# Editing a minibinder against an NADP oxidoreductase

The target was an NADP oxidoreductase from the Terrabacteria group.

Target sequence: MHPTIGILGAGRVGTALARQAVKAGYRVRIATAQPAADIDLLVNIVTPGAQAVDASEAAASDLVIVAIPLHKYRTLNPADLAGRIVIDAMNYWAPVDGVHDDFEADARTSSEVVAQFLAGSRVVKSLNHIGYHEMEEDDRPAGDPERRALAVAGDDANAKDLVRGFIDRLGYDAVDAGPLAAGRVFEPTTAIFTGSYTAPALRALVQHPLAA

Starting minibinder sequence: MSEEELERAAEEVLRLLKRSPEEALRFLRRLFGMTDDEISELRVYMLDKRANATEAQLRRFASAVVRFWYEHFSN

A model of the two together, with the target as the first chain:
């Protein structure tokens, strides 16, 4: 049983995830703001084995990874994503995104702001704290004591379980950090964001987050 | 890059592609830091488009290439 994977965004993060998911045996559909017909040859260059599709078709996947620049989150279509499991792999990073009132003036985490915009979706924060080069290089078989762990945060337990299964197939252990708000502990500038940890170490950091 | 900068880059790629696919590829490599493998694959498509595409198709291709690699490089 392999869920279909949709990826919104063909930047370095989105394409690394696409390649890793293809390697893991998933059916992968990837989209940009351009029509599929304009990018299909380019998708074949950067993500062999993934299919270029329009954004609405990618959004119809079993697991939808959002990997666009965070400041563009309002270009996502909430109606297309309603009822879907959405993996928020985005980061707020002012040098890249610019200063943005949606995230500067709000006490909530970036994923909570995105989840409010996507109110009908089951948003899970994950995959944001591993570099795109590392995604394809640091995977290890299940059971390896040196296996790198990635955090998941979200309010829907079943959605988190499916995302944890996806992470496992990509070659990583998954650590449940708690509700979506707990994603704060693996946002930029945190120890979790900047480091690489096994599951026991990552669980400890989730329970006792270090001051950045 | 602004929309205006993206459009100017697309026009430059179109202009260079009509002259020589290698010049267009060199411009794109400099602009986006593309890998040797990416350049090699893109060359195949540029040669095909230069030989077989209409002016409108070349313009659309140049725009798609610039916008795709900008997103890829930037994110």
């Amino acid at each position: 049983m392999h869920p279909t994977i949709g990826i919104l965004g063909a930047g370095r993060v989105g394409t690394a995830l696409a390649r890793q998911a293809v390697k893991a045996g998933y059916r992968v559909r990837i989209a940009t703001a351009q029509p599929a017909a304009d990018i299909d040859l380019l998708v074949n260059i950067v993500t062999p084995g993934a299919q270029a599709v329009d954004a609405s078709e990618a959004a119809a996947s079993d697991l939808v990874i959002v990997a666009i620049p965070l400041h563009k989150y309002r270009t996502l279509n909430p109606a297309d994503l309603a009822g879907r499991i959405v993996i928020d792999a985005m980061n707020y990073w002012a040098p890249v995104d610019g200063v943005h009132d949606d995230f500067e003036a709000d006490a909530r985490t970036s994923s909570e702001v995105v989840a409010q915009f996507l109110a009908g979706s089951r948003v899970v924060k994950s995959l944001n704290h591993i570099g795109y080069h590392e995604m394809e290089e640091d995977d290890r078989p299940a059971g390896d004591p040196e296996r790198r762990a990635l955090a998941v945060a979200g309010d829907d337990a079943n959605a988190k379980d499916l995302v944890r299964g996806f992470i496992d197939r990509l070659g990583y252990d998954a650590v449940d950090a708690g509700p979506l708000a707990a994603g704060r502990v693996f946002e930029p500038t945190t120890a979790i964001f900047t480091g690489s940890y096994t599951a026991p170490a990552l669980r400890a950091l989730v329970q006792h987050p270090l001051a950045a | 890059m602004s929309e205006e900068e993206l459009e100017r880059a697309a026009e430059e790629v179109l202009r260079l592609l009509k002259r020589s696919p290698e010049e267009a590829l060199r411009f794109l490599r400099r602009l986006f830091g593309m890998t040797d493998d990416e350049i090699s694959e893109l060359r195949v498509y540029m040669l095909d488009k230069r030989a077989n595409a209409t002016e409108a198709q070349l313009r659309r291709f140049a725009s798609a290439v610039v916008r795709f690699w900008y997103e890829h490089f930037s994110n």

All structures and outcomes here were computed predictions, and none was confirmed by experiment.

## Round 1: Y45F

Introducing Y45F in the binder's third helix lowered predicted binding. The edit kept the aromatic ring and removed the hydroxyl, the group that lets tyrosine form hydrogen bonds. Neither version could be placed reliably on the target, so no particular bond could be blamed. The starting sequence remained the working design.

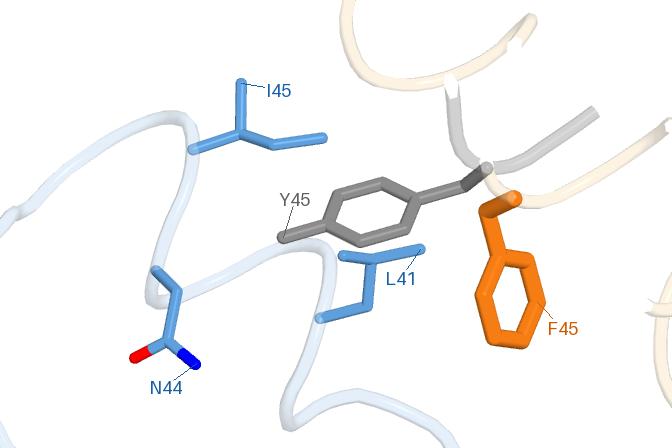
Y45F near target L41, N44 and I45, with the old side chain in gray, the new one in orange and target residues in blue. Dashes in these pictures mark polar contacts in a single prediction; some don't hold up in repeat predictions, and the text doesn't count them.

## Round 2: H72S

When H72S was made in the binder's fourth helix, modelled affinity slipped. Serine is polar like histidine but has much less reach and packing surface. That loss may have mattered, although both poses were too uncertain to show it. H72 stayed.

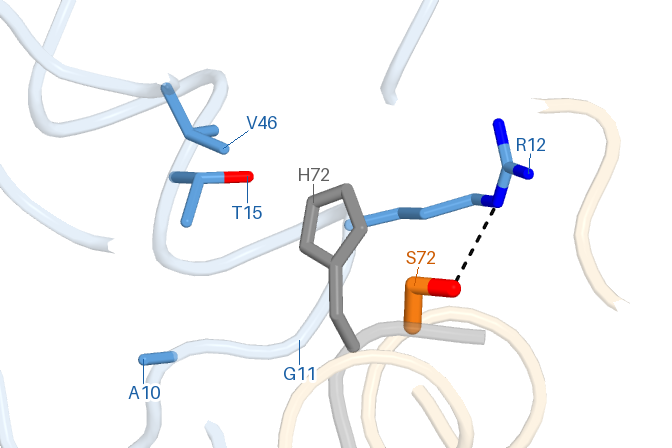
H72S with target A10, G11, R12, T15 and V46.

## Round 3: F68L

Judged against the working design, F68L in helix 4 gave weaker predicted binding. Leucine kept the position hydrophobic while replacing a flat ring with a smaller, branched group. There were no dependable contacts to compare, and the edit was dropped.

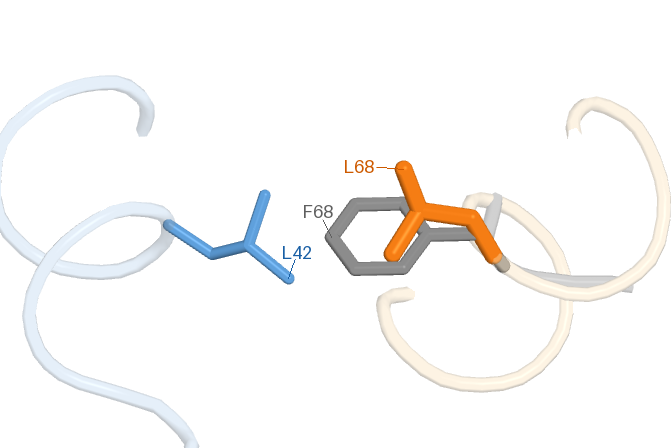
F68L beside target L42, with the old binder laid onto the new pose.

## Round 4: E38R

Introducing E38R in helix 3 reduced computed binding. Reversing the charge left the binder's placement unresolved, which suggested that removing the negative charge was not sufficient in itself. The working design kept E38.

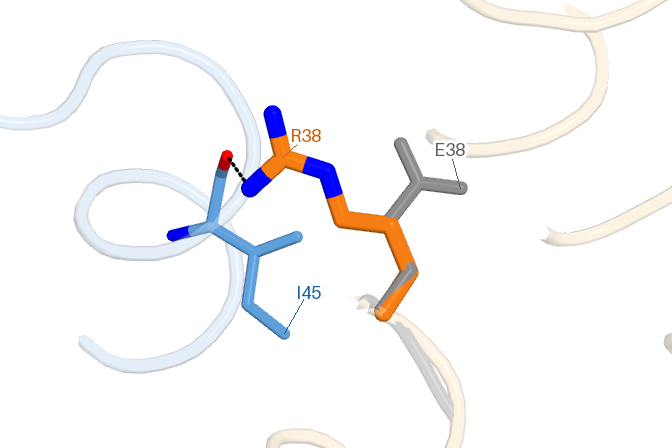
E38R beside target I45, with the old binder superimposed on the new pose.

## Round 5: Y45M

With Y45M, the binder's expected affinity fell. A flexible, nonpolar chain took the place of the rigid ring on helix 3. Like phenylalanine, it produced no trustworthy pose to explain the result, and it was set aside.

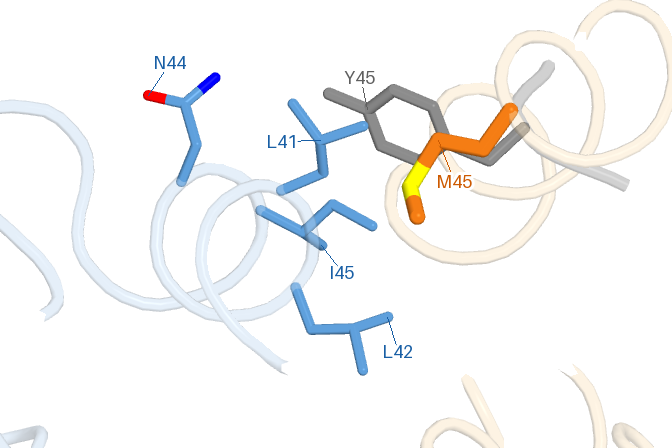
Y45M with target L41, L42, N44 and I45.

## Round 6: N75Y

Compared with the working design, N75Y diminished predicted binding. The edit put a bulky aromatic group in place of a small amide in the loop at the binder's C-terminus. Where either side chain lay on the target was unclear, and N75 was retained.

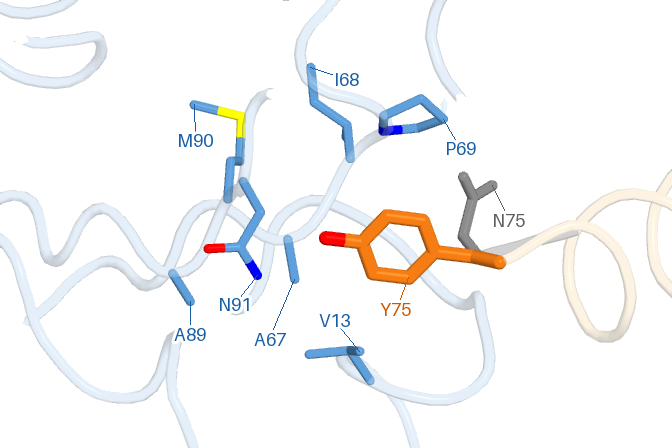
N75Y with target residues including V13, A67, I68, P69 and M90.

## Round 7: F68M

Making the F68M edit lowered modelled binding. Methionine, like leucine, preserved the hydrophobic character of this helix 4 position without the ring. The two results hinted that size or shape mattered here, though neither came with a reliable pose. F68 stayed.

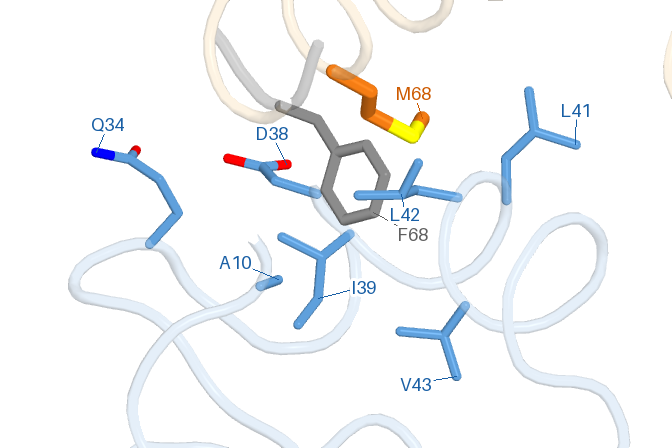
F68M with target residues including A10, I39, L42 and V43.

## Round 8: L42A

When the binder received L42A, its predicted affinity declined. Alanine suits a helix, but it stripped most of this side chain's nonpolar surface from helix 3. The uncertain models could not distinguish poorer packing against the target from poorer packing within the binder. The edit was discarded.

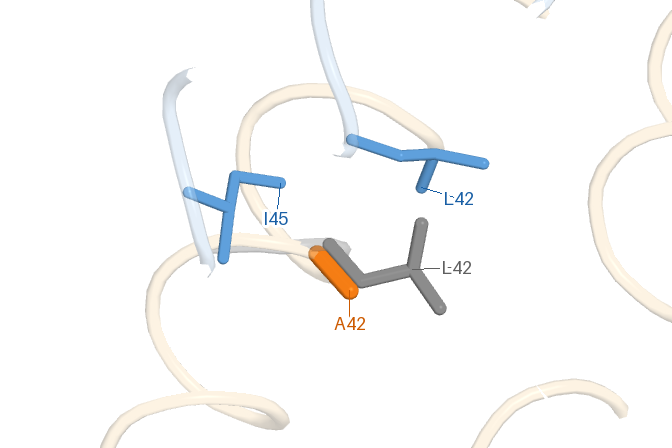
The binder's L42A edit with target L42 and I45.

## Round 9: R60K

Relative to the working design, R60K in helix 4 weakened computed binding. Lysine kept the positive charge but lacked arginine's broad guanidinium group, which can donate hydrogen bonds in several directions. With no settled pose, that was only a possible cause. R60 was kept.

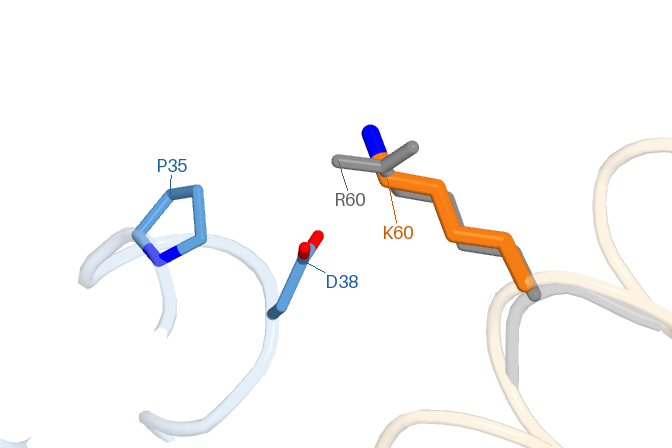
R60K with target P35 and D38.

## Round 10: E71L

Introducing E71L late in helix 4 decreased predicted binding. Leucine removed both the charge and the side chain's ability to accept hydrogen bonds. The models did not establish which mattered, and the edit was left behind.

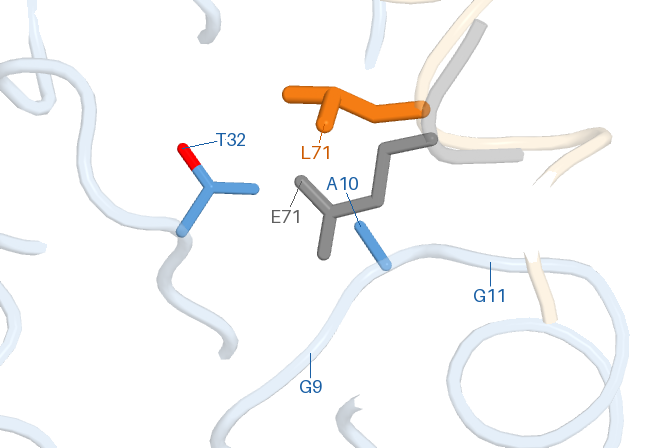
E71L with target G9, A10, G11 and T32.

## Round 11: A64H

Once A64H was made, modelled affinity dropped. A ring needs much more room than a methyl group, and histidine also favors helices less than alanine does. Either could have hurt helix 4, but the binder's placement remained doubtful. A64 stayed.

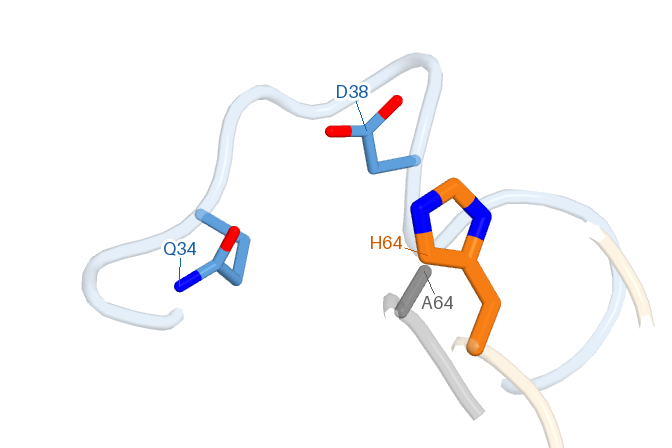
A64H with target Q34 and D38.

## Round 12: F68D

Set against the working design, F68D gave poorer predicted binding and was rejected. Aspartate is short, charged and costly to bury. Again there were no firm contacts to read, but every replacement tried at this helix 4 position was consistent with a preference for the aromatic ring.

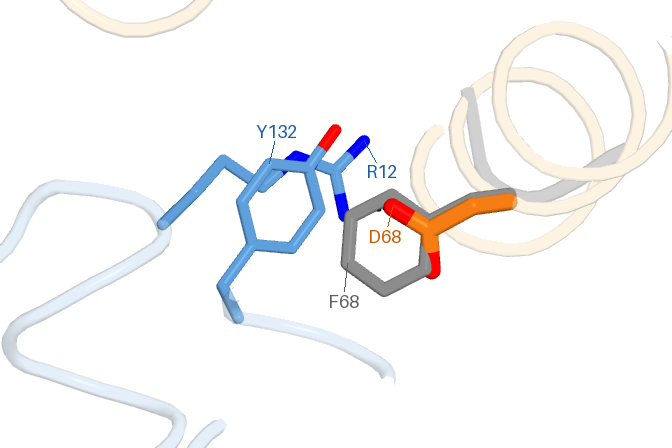
F68D with target R12 and Y132, with the old binder laid onto the new pose.

## Round 13: E71Q

Introducing E71Q lowered expected binding. Glutamine is close to glutamate in size and can still form hydrogen bonds, but it is neutral. Together with E71L, this suggested that the carboxylate was useful, although no dependable pose showed why. The working design was still the starting sequence.

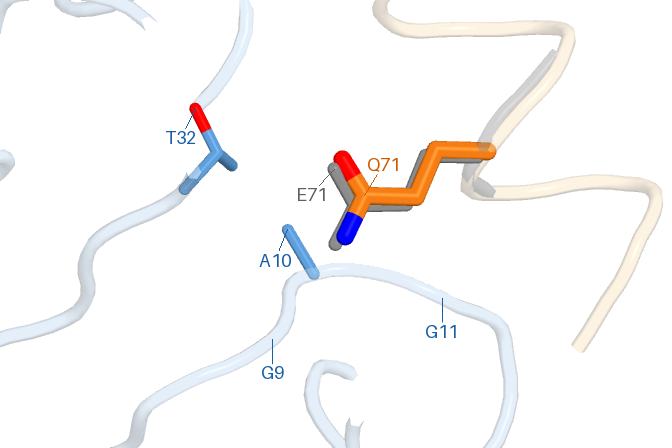
E71Q with target G9, A10, G11 and T32.

## Round 14: E38M

When E38M was made in helix 3, predicted affinity climbed. The glutamate version had no reliable placement, whereas this variant settled on the target with M38 grazing target I45 and V46.

Those residues form a hydrophobic patch on a target helix. Methionine probably suited it better than either glutamate or arginine because charged groups resist giving up their surrounding water. Since the contact was light, removing the charge may have counted for more than added packing. E38M entered the working design.

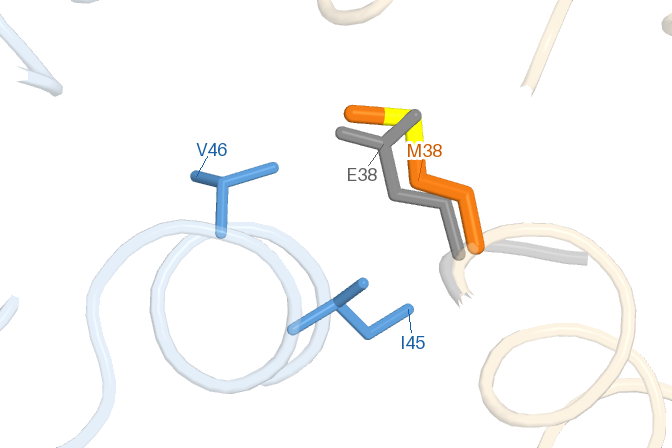
E38M with target I45 and V46.

## Round 15: F73Y

Judged against the new working design, F73Y in helix 4 greatly diminished predicted binding. Binder F73 had only brushed target R12, yet adding a hydroxyl left the complex without a trustworthy pose.

So light a contact did not explain so large a loss. One possibility was that the hydroxyl landed in nonpolar surroundings and disturbed the end of the helix. F73 was retained.

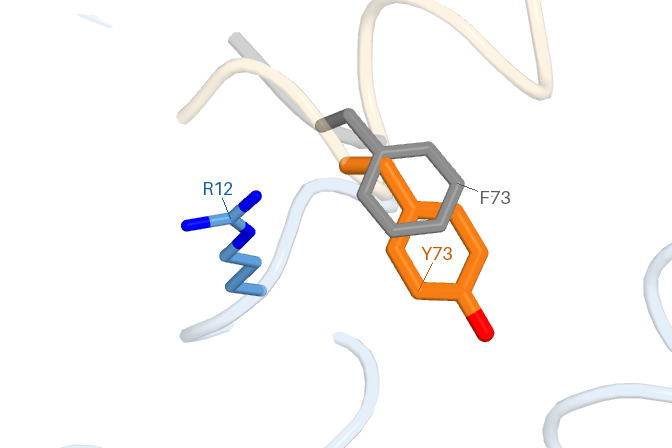
F73Y beside target R12.

## Round 16: E41K

Introducing E41K in helix 3 raised modelled binding by a wide margin. Binder E41 had rested against target I45, and K41 did the same. Elsewhere, binder N75 gained a hydrogen bond from its backbone to that of target V13.

Lysine's longer hydrocarbon stem may have fitted the isoleucine better while leaving its charge in water, or the charge reversal may have improved the overall electrostatics. The distant bond suggested a shift in how the binder sat, but the contacts did not single out a cause. E41K joined E38M in the working design.

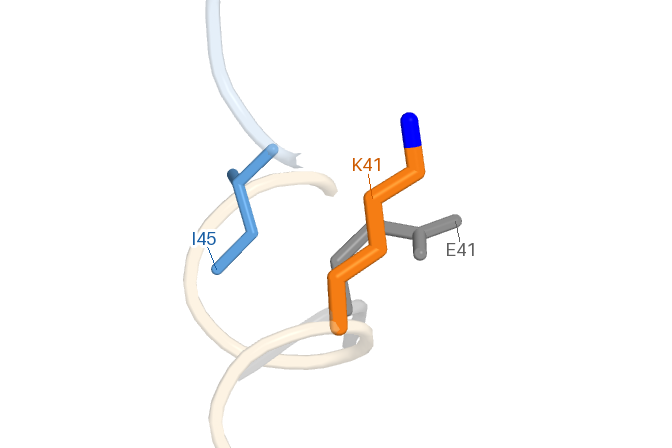
E41K beside target I45.

## Round 17: Y45I

With Y45I in helix 3, the binder's computed affinity rose. Binder Y45 had packed against target L41 and I45 and formed a hydrogen bond to target N44. The new isoleucine kept both hydrophobic partners and gave up that bond, while binder F68 lost its contact with target A10.

Contacts alone therefore did not account for the gain. A compact, branched side chain may simply have nested better against the aliphatic patch. Phenylalanine and methionine had both fared worse than tyrosine, but they were tried before E38M and E41K, so the difference could reflect context as well as shape. Y45I was carried forward.

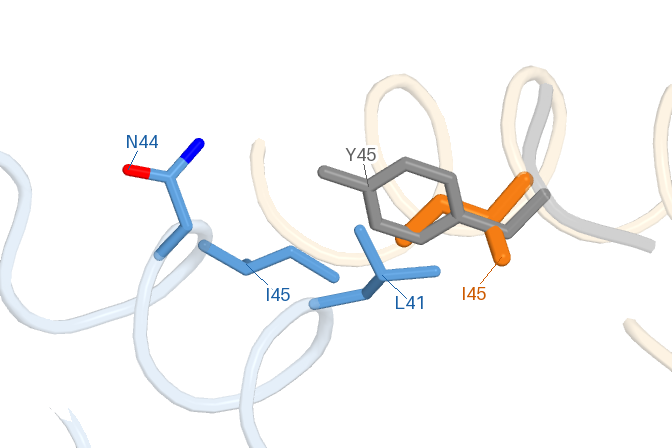
The binder's Y45I edit with target L41, N44 and I45.

## Round 18: A64E

Compared with the working design, A64E in helix 4 sharply reduced predicted binding. Binder A64 had sat against target D38, with its backbone hydrogen-bonded to target Q34. The glutamate variant could no longer be placed with confidence.

Crowding was a plausible cause, since the larger histidine had also done worse here. Glutamate would additionally have brought a negative charge next to that of target D38. The edit was dropped.

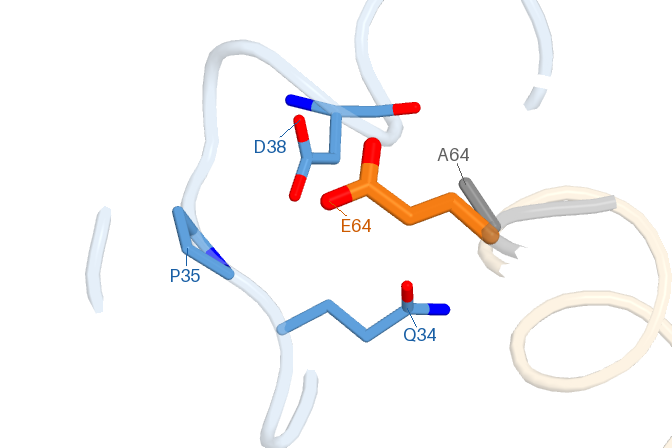
A64E with target Q34, P35 and D38, with the variant laid onto the earlier design's pose.

## The final design: E38M, E41K and Y45I

The best design overall carried E38M, E41K and Y45I, all in helix 3. Its predicted binding was far better than that of the starting sequence, and its interface was modelled with confidence.

Final sequence: MSEEELERAAEEVLRLLKRSPEEALRFLRRLFGMTDDMISKLRVIMLDKRANATEAQLRRFASAVVRFWYEHFSN

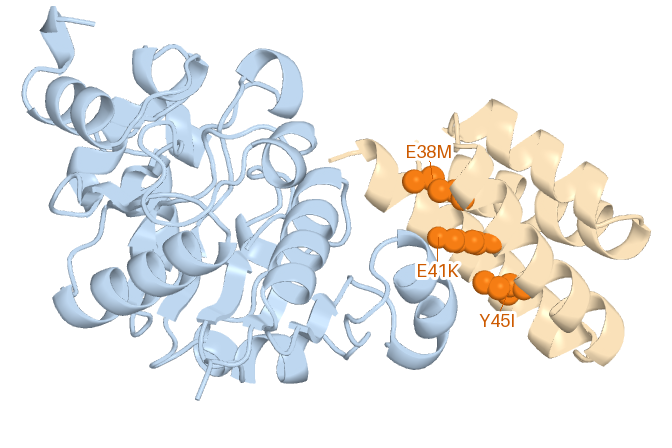
The whole final complex, with the target in pale blue, the binder in pale orange and the side chains changed by E38M, E41K and Y45I as orange spheres.

## What this target wanted from a binder

Along helix 3, the predictions favored nonpolar surface facing target I45. Binder M38, K41, L42 and I45 all gathered against that residue, and binder I45 also reached target L41. The preferred combination on the binder was methionine rather than a charged residue at 38, lysine rather than glutamate at 41, leucine rather than alanine at 42, and a compact isoleucine at 45.

Helix 4 extended the hydrophobic interface. Binder F68 lay against target T32, I39, L42, V43 and V46, a broad contact that may explain why its ring was preferred to leucine, methionine and aspartate. Binder V65 met target L42, and binder W69 covered target I45 and V46, though neither binder position was varied.

Around this core, the predictions favored keeping specific polar partners. Binder R60 formed a salt bridge with target D38, and the small binder A64 fitted beside the same aspartate. Binder E71 and H72 both formed hydrogen bonds to the backbone of target A10. H72 also leaned on target R12, T15 and V46, and the backbones of binder H72 and F73 bonded to target R12. At the tip, binder N75 bonded to the backbone of target A67 and rested on target P69.

The predictions most strongly disfavored an acid at binder position 64 and an added hydroxyl at 73. They also argued against bulk at 64 or 75, lysine at 60, a neutral residue at 71, and trimming the side chains at 42, 68 or 72. Those latter preferences were less certain, because they came from variants without a reliable pose.